Client: How does a binder grip a site where hydrophobic side chains lie among charged ones, mostly acidic? My target is an archaeal PIN domain-containing protein.

Target sequence: MKLIVDANILFAGLIKEGSTAELLISDKLQLFAPEFLFAEFTKYKDVILRKTHRNEEEFNNFLETLKEQISVVPKKEITPFMDEADKISPDPKDTIYLALAIALKSNIWSNDGKLKQGQDKITIYSTVELIKKTNIIKTNL

Starting minibinder, 68 residues: SEYERLLSMVKRMKNFVKNSKMRRLDRLLFRMLYRKVRRDIKKLDPESRKEVEKKLEEALEEFKKKIQ

Consultant: It has to cover the greasy surface while finding partners for the polar groups it takes from water. All structures and binding effects here come from computation, not measurement.

Client: If M9S and R23G were made in the binder, would predicted binding suffer?

Consultant: Yes, severely. Met9 in helix 1 rests against target Glu68, while loop residue Arg23 hydrogen-bonds to the target backbone at Thr52 and His53. The mutant cannot be placed reliably, so neither loss can be singled out.

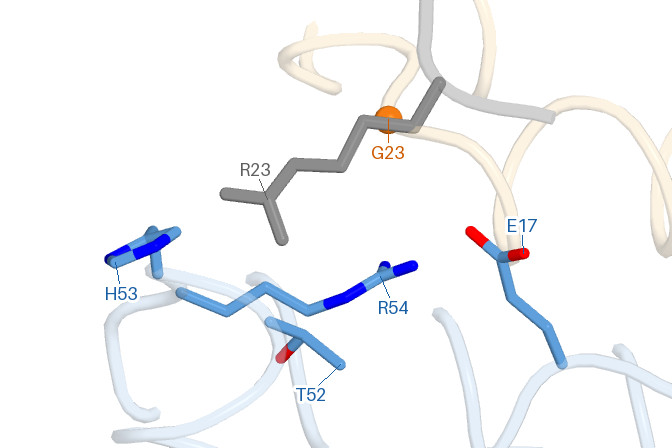
R23G beside target Thr52, His53 and Arg54, with the old side chain gray, the new residue orange and the target blue. The close-ups each come from a single predicted structure, whose polar contacts are dashed; a bond that most other predictions lack is treated as absent in the text.

Client: Does modelled binding survive R12Y and N19Q intact?

Consultant: No, it weakens greatly. Tyr12 in helix 1 still meets target Asn61 and Glu64 but lacks arginine's salt bridge to Glu68. In the loop, Gln19 reaches target Glu57. These contacts alone hardly explain the drop.

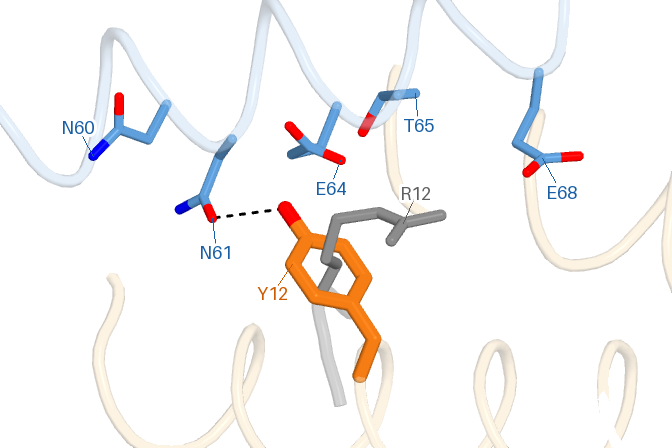
R12Y beside target Asn61, Glu64 and Glu68.

Client: Do F16Y and S48D make the predicted association less stable?

Consultant: No, stability is about the same, so the starting design stays. The helix 1 ring keeps target Asn61 and trades Phe62 and Thr65 for Glu58. Position 48, in helix 3, makes no lasting contact either way.

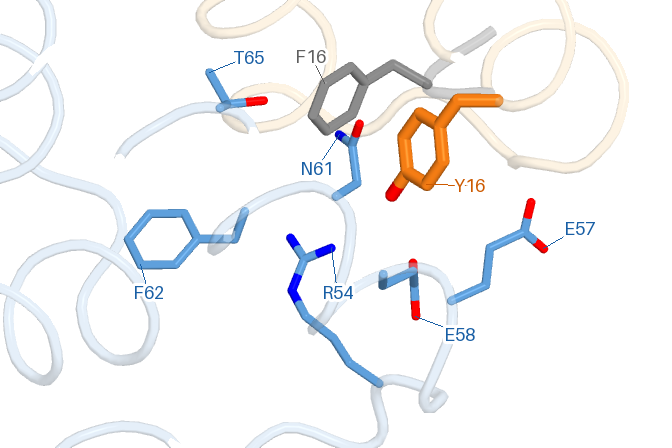
F16Y among target Glu58, Asn61, Phe62 and Thr65.

Client: With D26Q and R35V, would computed binding suffer?

Consultant: Yes, greatly. Helix 2 loses the salt bridges from Asp26 to target Arg54 and from Arg35 to target Asp27, plus a hydrogen bond to the target's Ile25 backbone. Charge pairing probably matters here.

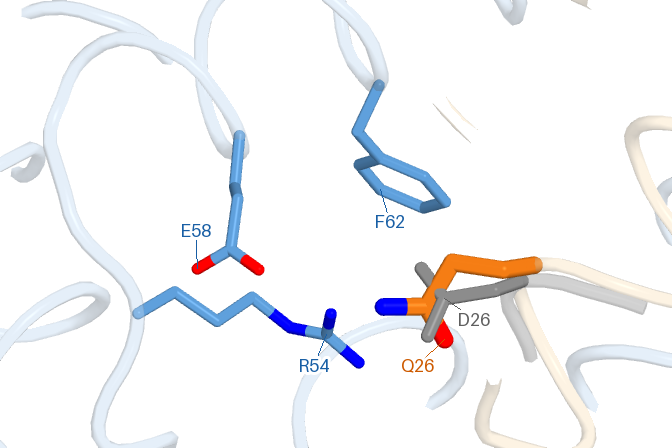
D26Q near target Arg54, Glu58 and Phe62.

Client: Does predicted binding come through L25S and D26Q intact?

Consultant: No, it falls sharply. Ser25 in helix 2 gives up leucine's packing against target Leu14 and Phe62, and Gln26 again lacks the salt bridge. Both form hydrogen bonds, which apparently cannot compensate.

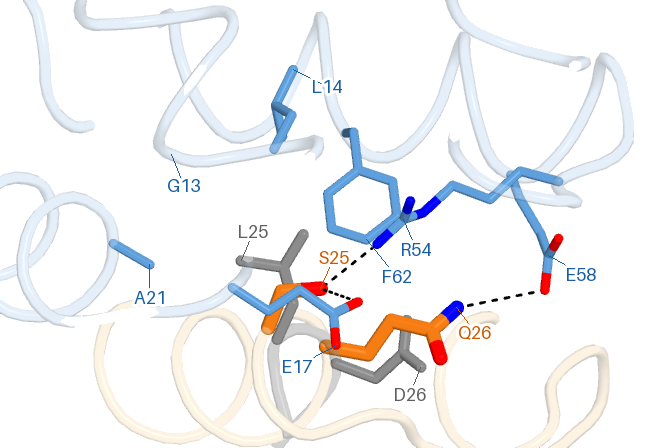
L25S and D26Q near target Leu14, Glu17, Arg54 and Phe62.

Client: Do R24H and K36S destabilize the modelled complex?

Consultant: Yes, greatly. In helix 2, His24 exchanges a salt bridge with target Glu22 for bonds to the target backbone. Ser36 still hydrogen-bonds to target Gln69 but loses lysine's packing there and on Glu68. The binder's Arg12 also loses its salt bridge.

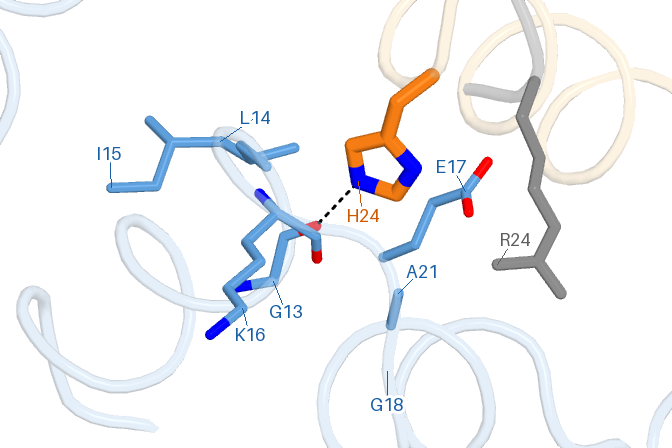
R24H near target Gly13, Lys16 and Glu17.

Client: Would N15S and D26Y hurt predicted binding?

Consultant: Yes, it would suffer. Ser15 in helix 1 gains a hydrogen bond to target Asn61, and Tyr26 bonds to target Arg54 and Glu58. A neutral hydroxyl may be a poor substitute for aspartate's charge.

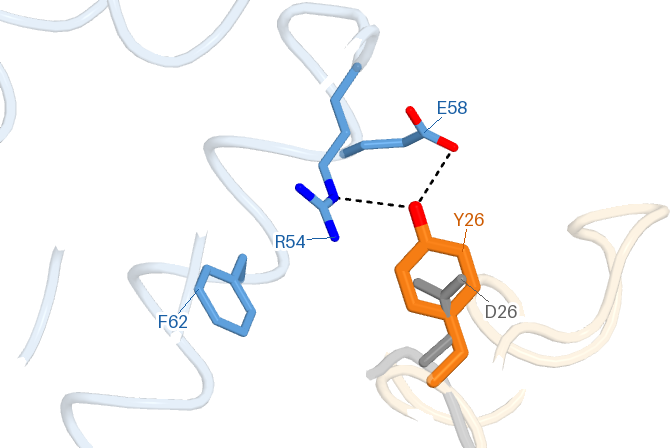
D26Y beside target Arg54, Glu58 and Phe62.

Client: Does computed binding survive N19G and R24Y?

Consultant: Yes, roughly intact, though neither replacement is kept. Position 19 only grazes target Glu58 either way. Tyr24 turns the salt bridge with target Glu22 into a hydrogen bond and leans on Glu17, perhaps an even trade.

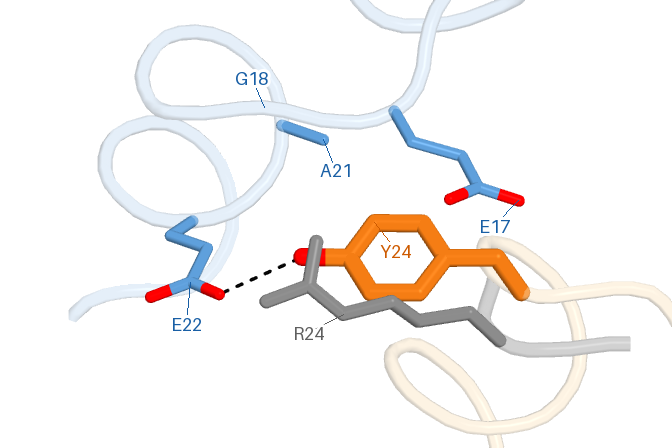
R24Y near target Glu17 and Glu22.

Client: Do R12T and S20E make the predicted association less stable?

Consultant: No, it becomes more stable, and this is now the best design so far. Thr12 touches only target Asn61, so the old salt bridge to Glu68 appears dispensable. Glu20 in the loop has no steady partner. The gain may be indirect, as Arg5 settles against target Glu68 and Asn19 against target Glu58.

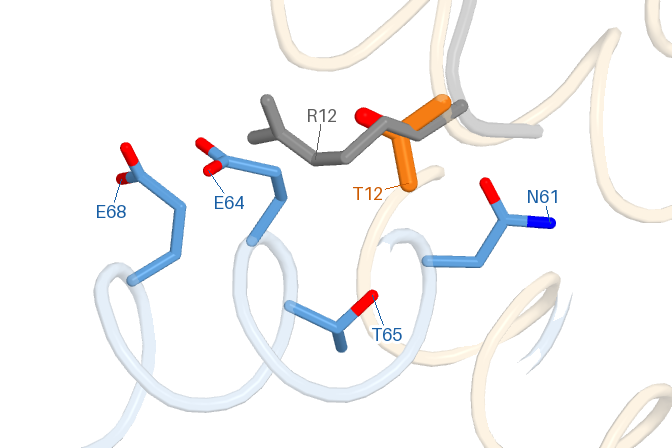
R12T beside target Asn61, Glu64 and Glu68.

Client: If that design took T12Y and F16N, would modelled binding suffer?

Consultant: Yes, severely. Thr12 and Phe16 both lie against target Asn61, and the ring also covers target Phe62. Added bulk or the lost ring could be responsible, but no reliable bound structure emerges.

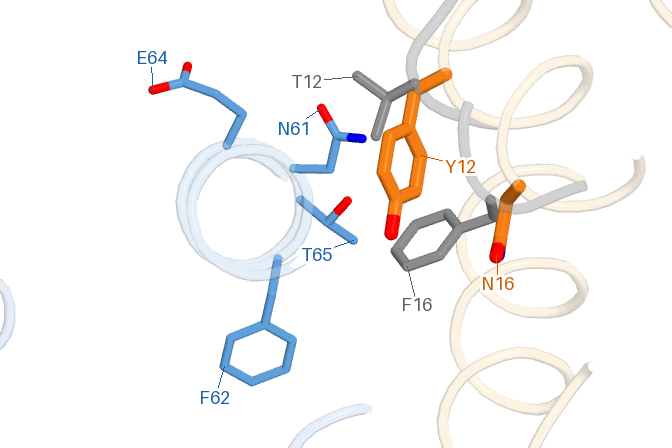
T12Y and F16N with target Asn61, Phe62 and Thr65.

Client: Does predicted binding withstand F16Y and N19G?

Consultant: Yes, it holds about level, and the pair is not kept. Tyr16 adds hydrogen bonds to target Thr65 and the Asn61 backbone, while Gly19 loses touch with target Glu58. The effects may cancel.

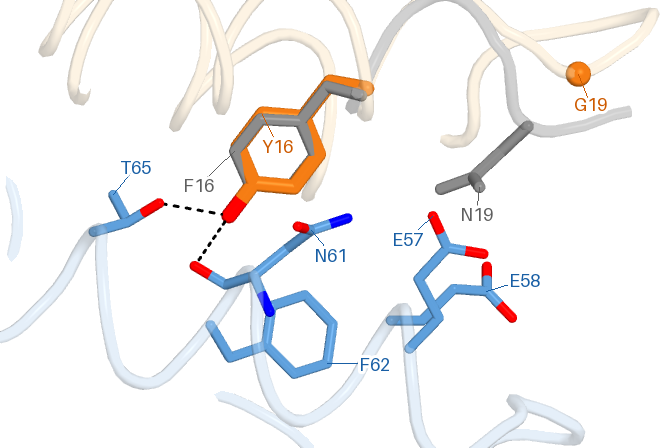
F16Y and N19G near target Glu58, Asn61 and Thr65.

Client: Do R23S and K36F loosen the computed association?

Consultant: Yes, greatly. They remove the arginine that bonds to the target's loop backbone and the lysine that bonds to target Gln69. Serine is short and phenylalanine's ring is nonpolar, but the mutant's placement is too uncertain to confirm either explanation.

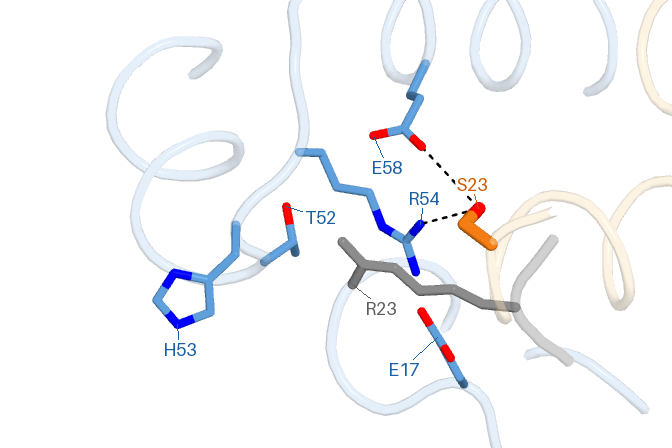
R23S with target Thr52, His53 and Arg54.

Client: Would predicted binding suffer under M9Q and F16L?

Consultant: Yes, badly. Glutamine makes the side chain facing target Glu68 polar, and leucine removes the aromatic ring beside target Phe62. Without a dependable bound structure, the cause stays open.

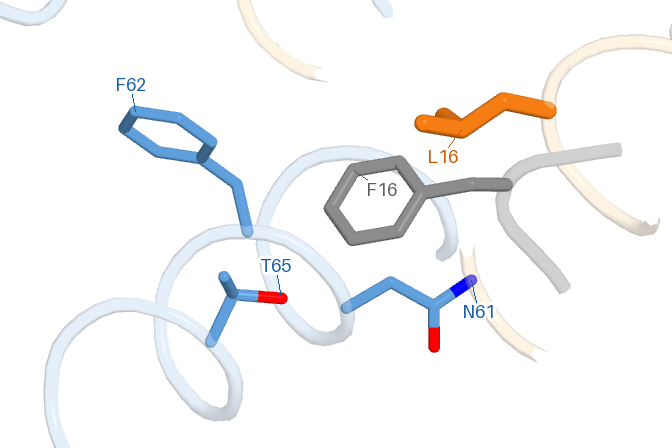
F16L with target Asn61, Phe62 and Thr65.

Client: Does modelled binding survive R23E and M32L intact?

Consultant: No, it weakens. Glu23 gains a salt bridge to target Arg54, but loses the backbone bonds and approaches the target's like-charged Glu17. Leu32 in helix 2 keeps methionine's contacts with target Ile25 and Gln69, while Arg35 loses its bridge to target Asp27.

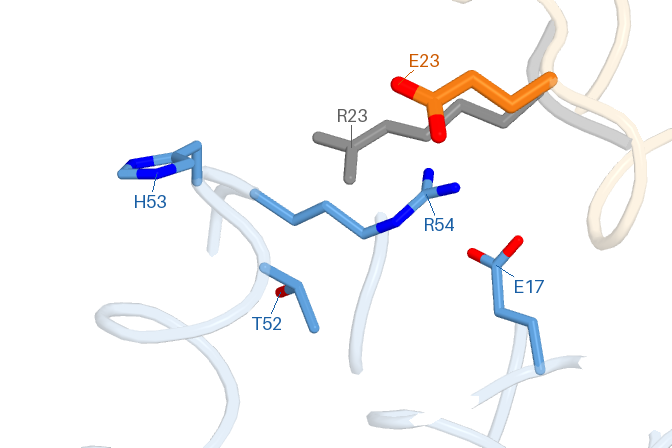
R23E near target Glu17, Thr52, His53 and Arg54.

Client: Do R23G and R27Q make the predicted complex less stable?

Consultant: Yes, far less. Gly23 lets go of the target's loop. Position 27 in helix 2 has no steady contact before or after, which points toward the loss of Arg23 without proving it.

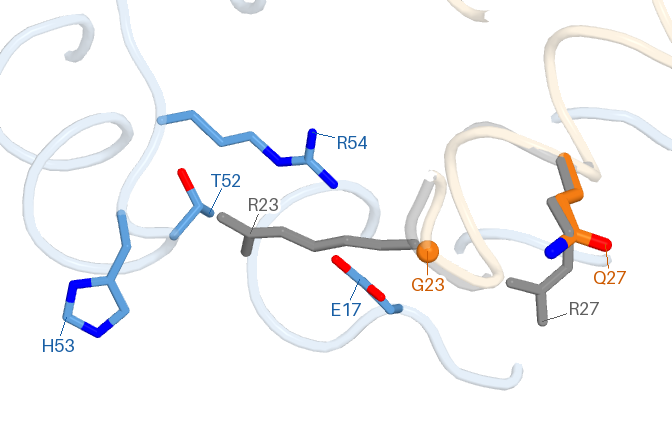
R23G and R27Q with target Thr52, His53 and Arg54.

Client: If M32Q and K36H were made, would computed binding suffer?

Consultant: Yes, greatly. Gln32 hydrogen-bonds to target Gln69, and His36 to target Asp27 and Glu68. However, the binder's Leu28 and Arg35 lose contacts with target Ile25, suggesting that helix 2 sits less snugly.

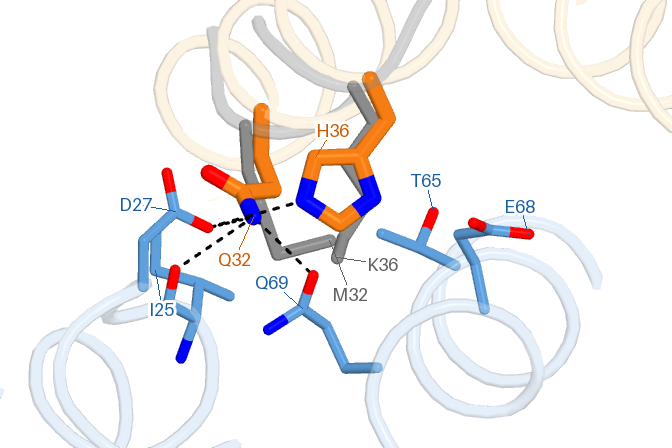
M32Q and K36H near target Ile25, Asp27, Glu68 and Gln69.

Client: Does predicted binding survive F16Y and M32L?

Consultant: Yes, and it improves, so both join the best design so far. Tyr16 keeps the ring's packing and hydrogen-bonds to target Thr65 and the Asn61 backbone. Leu32 still covers target Ile25 and Gln69. Each appeared earlier in pairs that brought no gain, so neither earns sole credit.

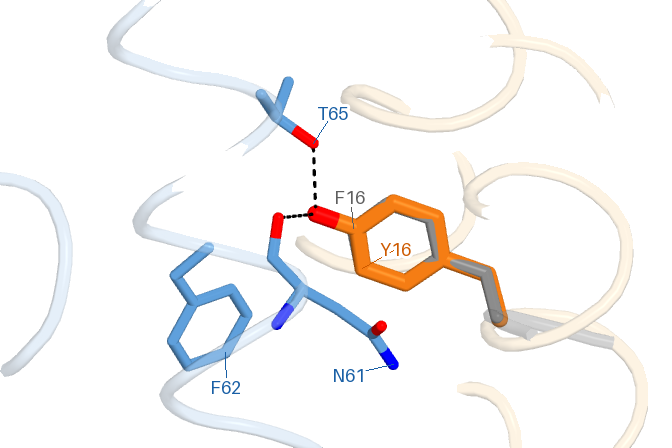
F16Y beside target Asn61, Phe62 and Thr65.

Client: Do L29F and L32F make the modelled association less stable?

Consultant: No, it becomes more stable, and both are kept. In helix 2, Phe29 retains target Phe62 and Thr65 and now reaches Leu14, Ile25 and Leu66. Phe32 adds target Thr65 and Glu68. The larger rings probably cover the hydrophobic patch more fully.

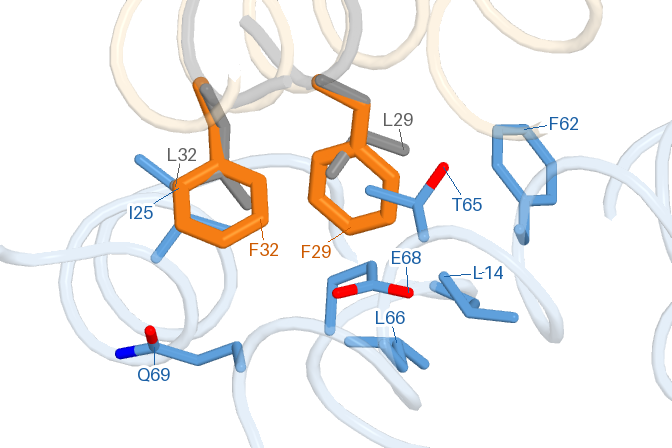
L29F and L32F among target Leu14, Ile25, Phe62, Thr65 and Leu66.

Client: Would Y16V and L33T hurt predicted binding?

Consultant: Yes, greatly. Val16 touches only target Asn61, losing tyrosine's hydrogen bonds and its contact with target Phe62. Thr33 in helix 2 merely brushes target Thr65, whereas leucine lay against it and Glu68. Both seem too short.

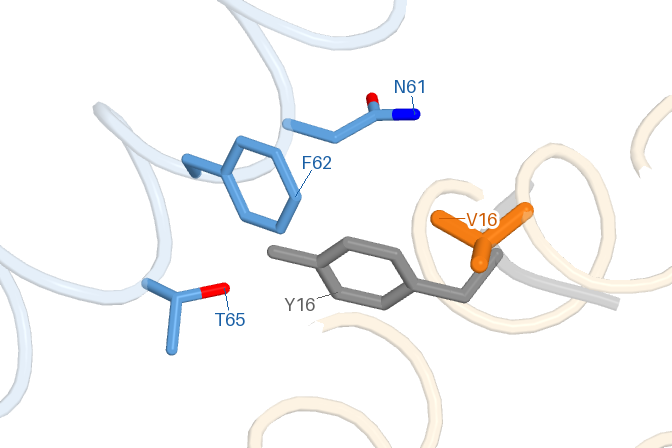
Y16V beside target Asn61, Phe62 and Thr65.

Client: Which design comes out best overall?

Consultant: The one carrying R12T, F16Y, S20E, L29F and M32F, which is predicted to bind far better than the start.

Its sequence: SEYERLLSMVKTMKNYVKNEKMRRLDRLFFRFLYRKVRRDIKKLDPESRKEVEKKLEEALEEFKKKIQ

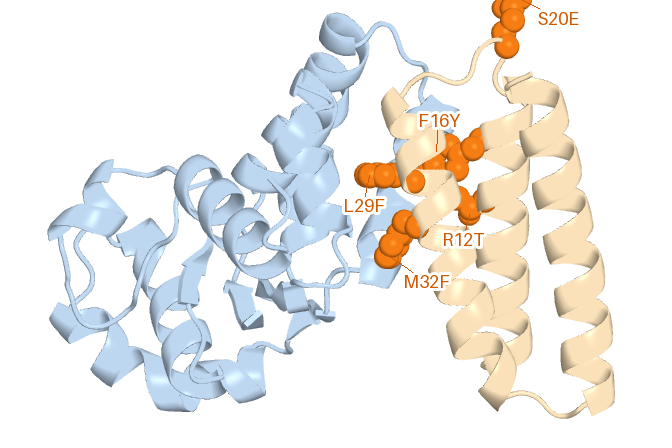
The whole final complex, with the target pale blue, the binder pale orange and side chains that differ from the start as orange spheres.

Client: So what does this target want from a binder?

Consultant: The predictions favor a hydrophobic face on helix 2, with phenylalanines at 29 and 32 and leucines at 25, 28 and 33, spread over target Leu14, Ile25, Phe62, Thr65 and Leu66. On helix 1 they favor an aromatic ring at 16, where tyrosine can also hydrogen-bond, and compact threonine at 12. Around the rim, they favor Arg23 against the target's loop backbone, Asp26 opposite target Arg54, Arg35 opposite target Asp27 and Lys36 along target Glu68.

They disfavor losing the ring at 16, tyrosine at 12, polar replacements at 9, 25, 32 or 33, and giving up Arg23, Asp26 or Lys36, even for new hydrogen bonds. Because the replacements come in pairs, each single-position preference remains an inference.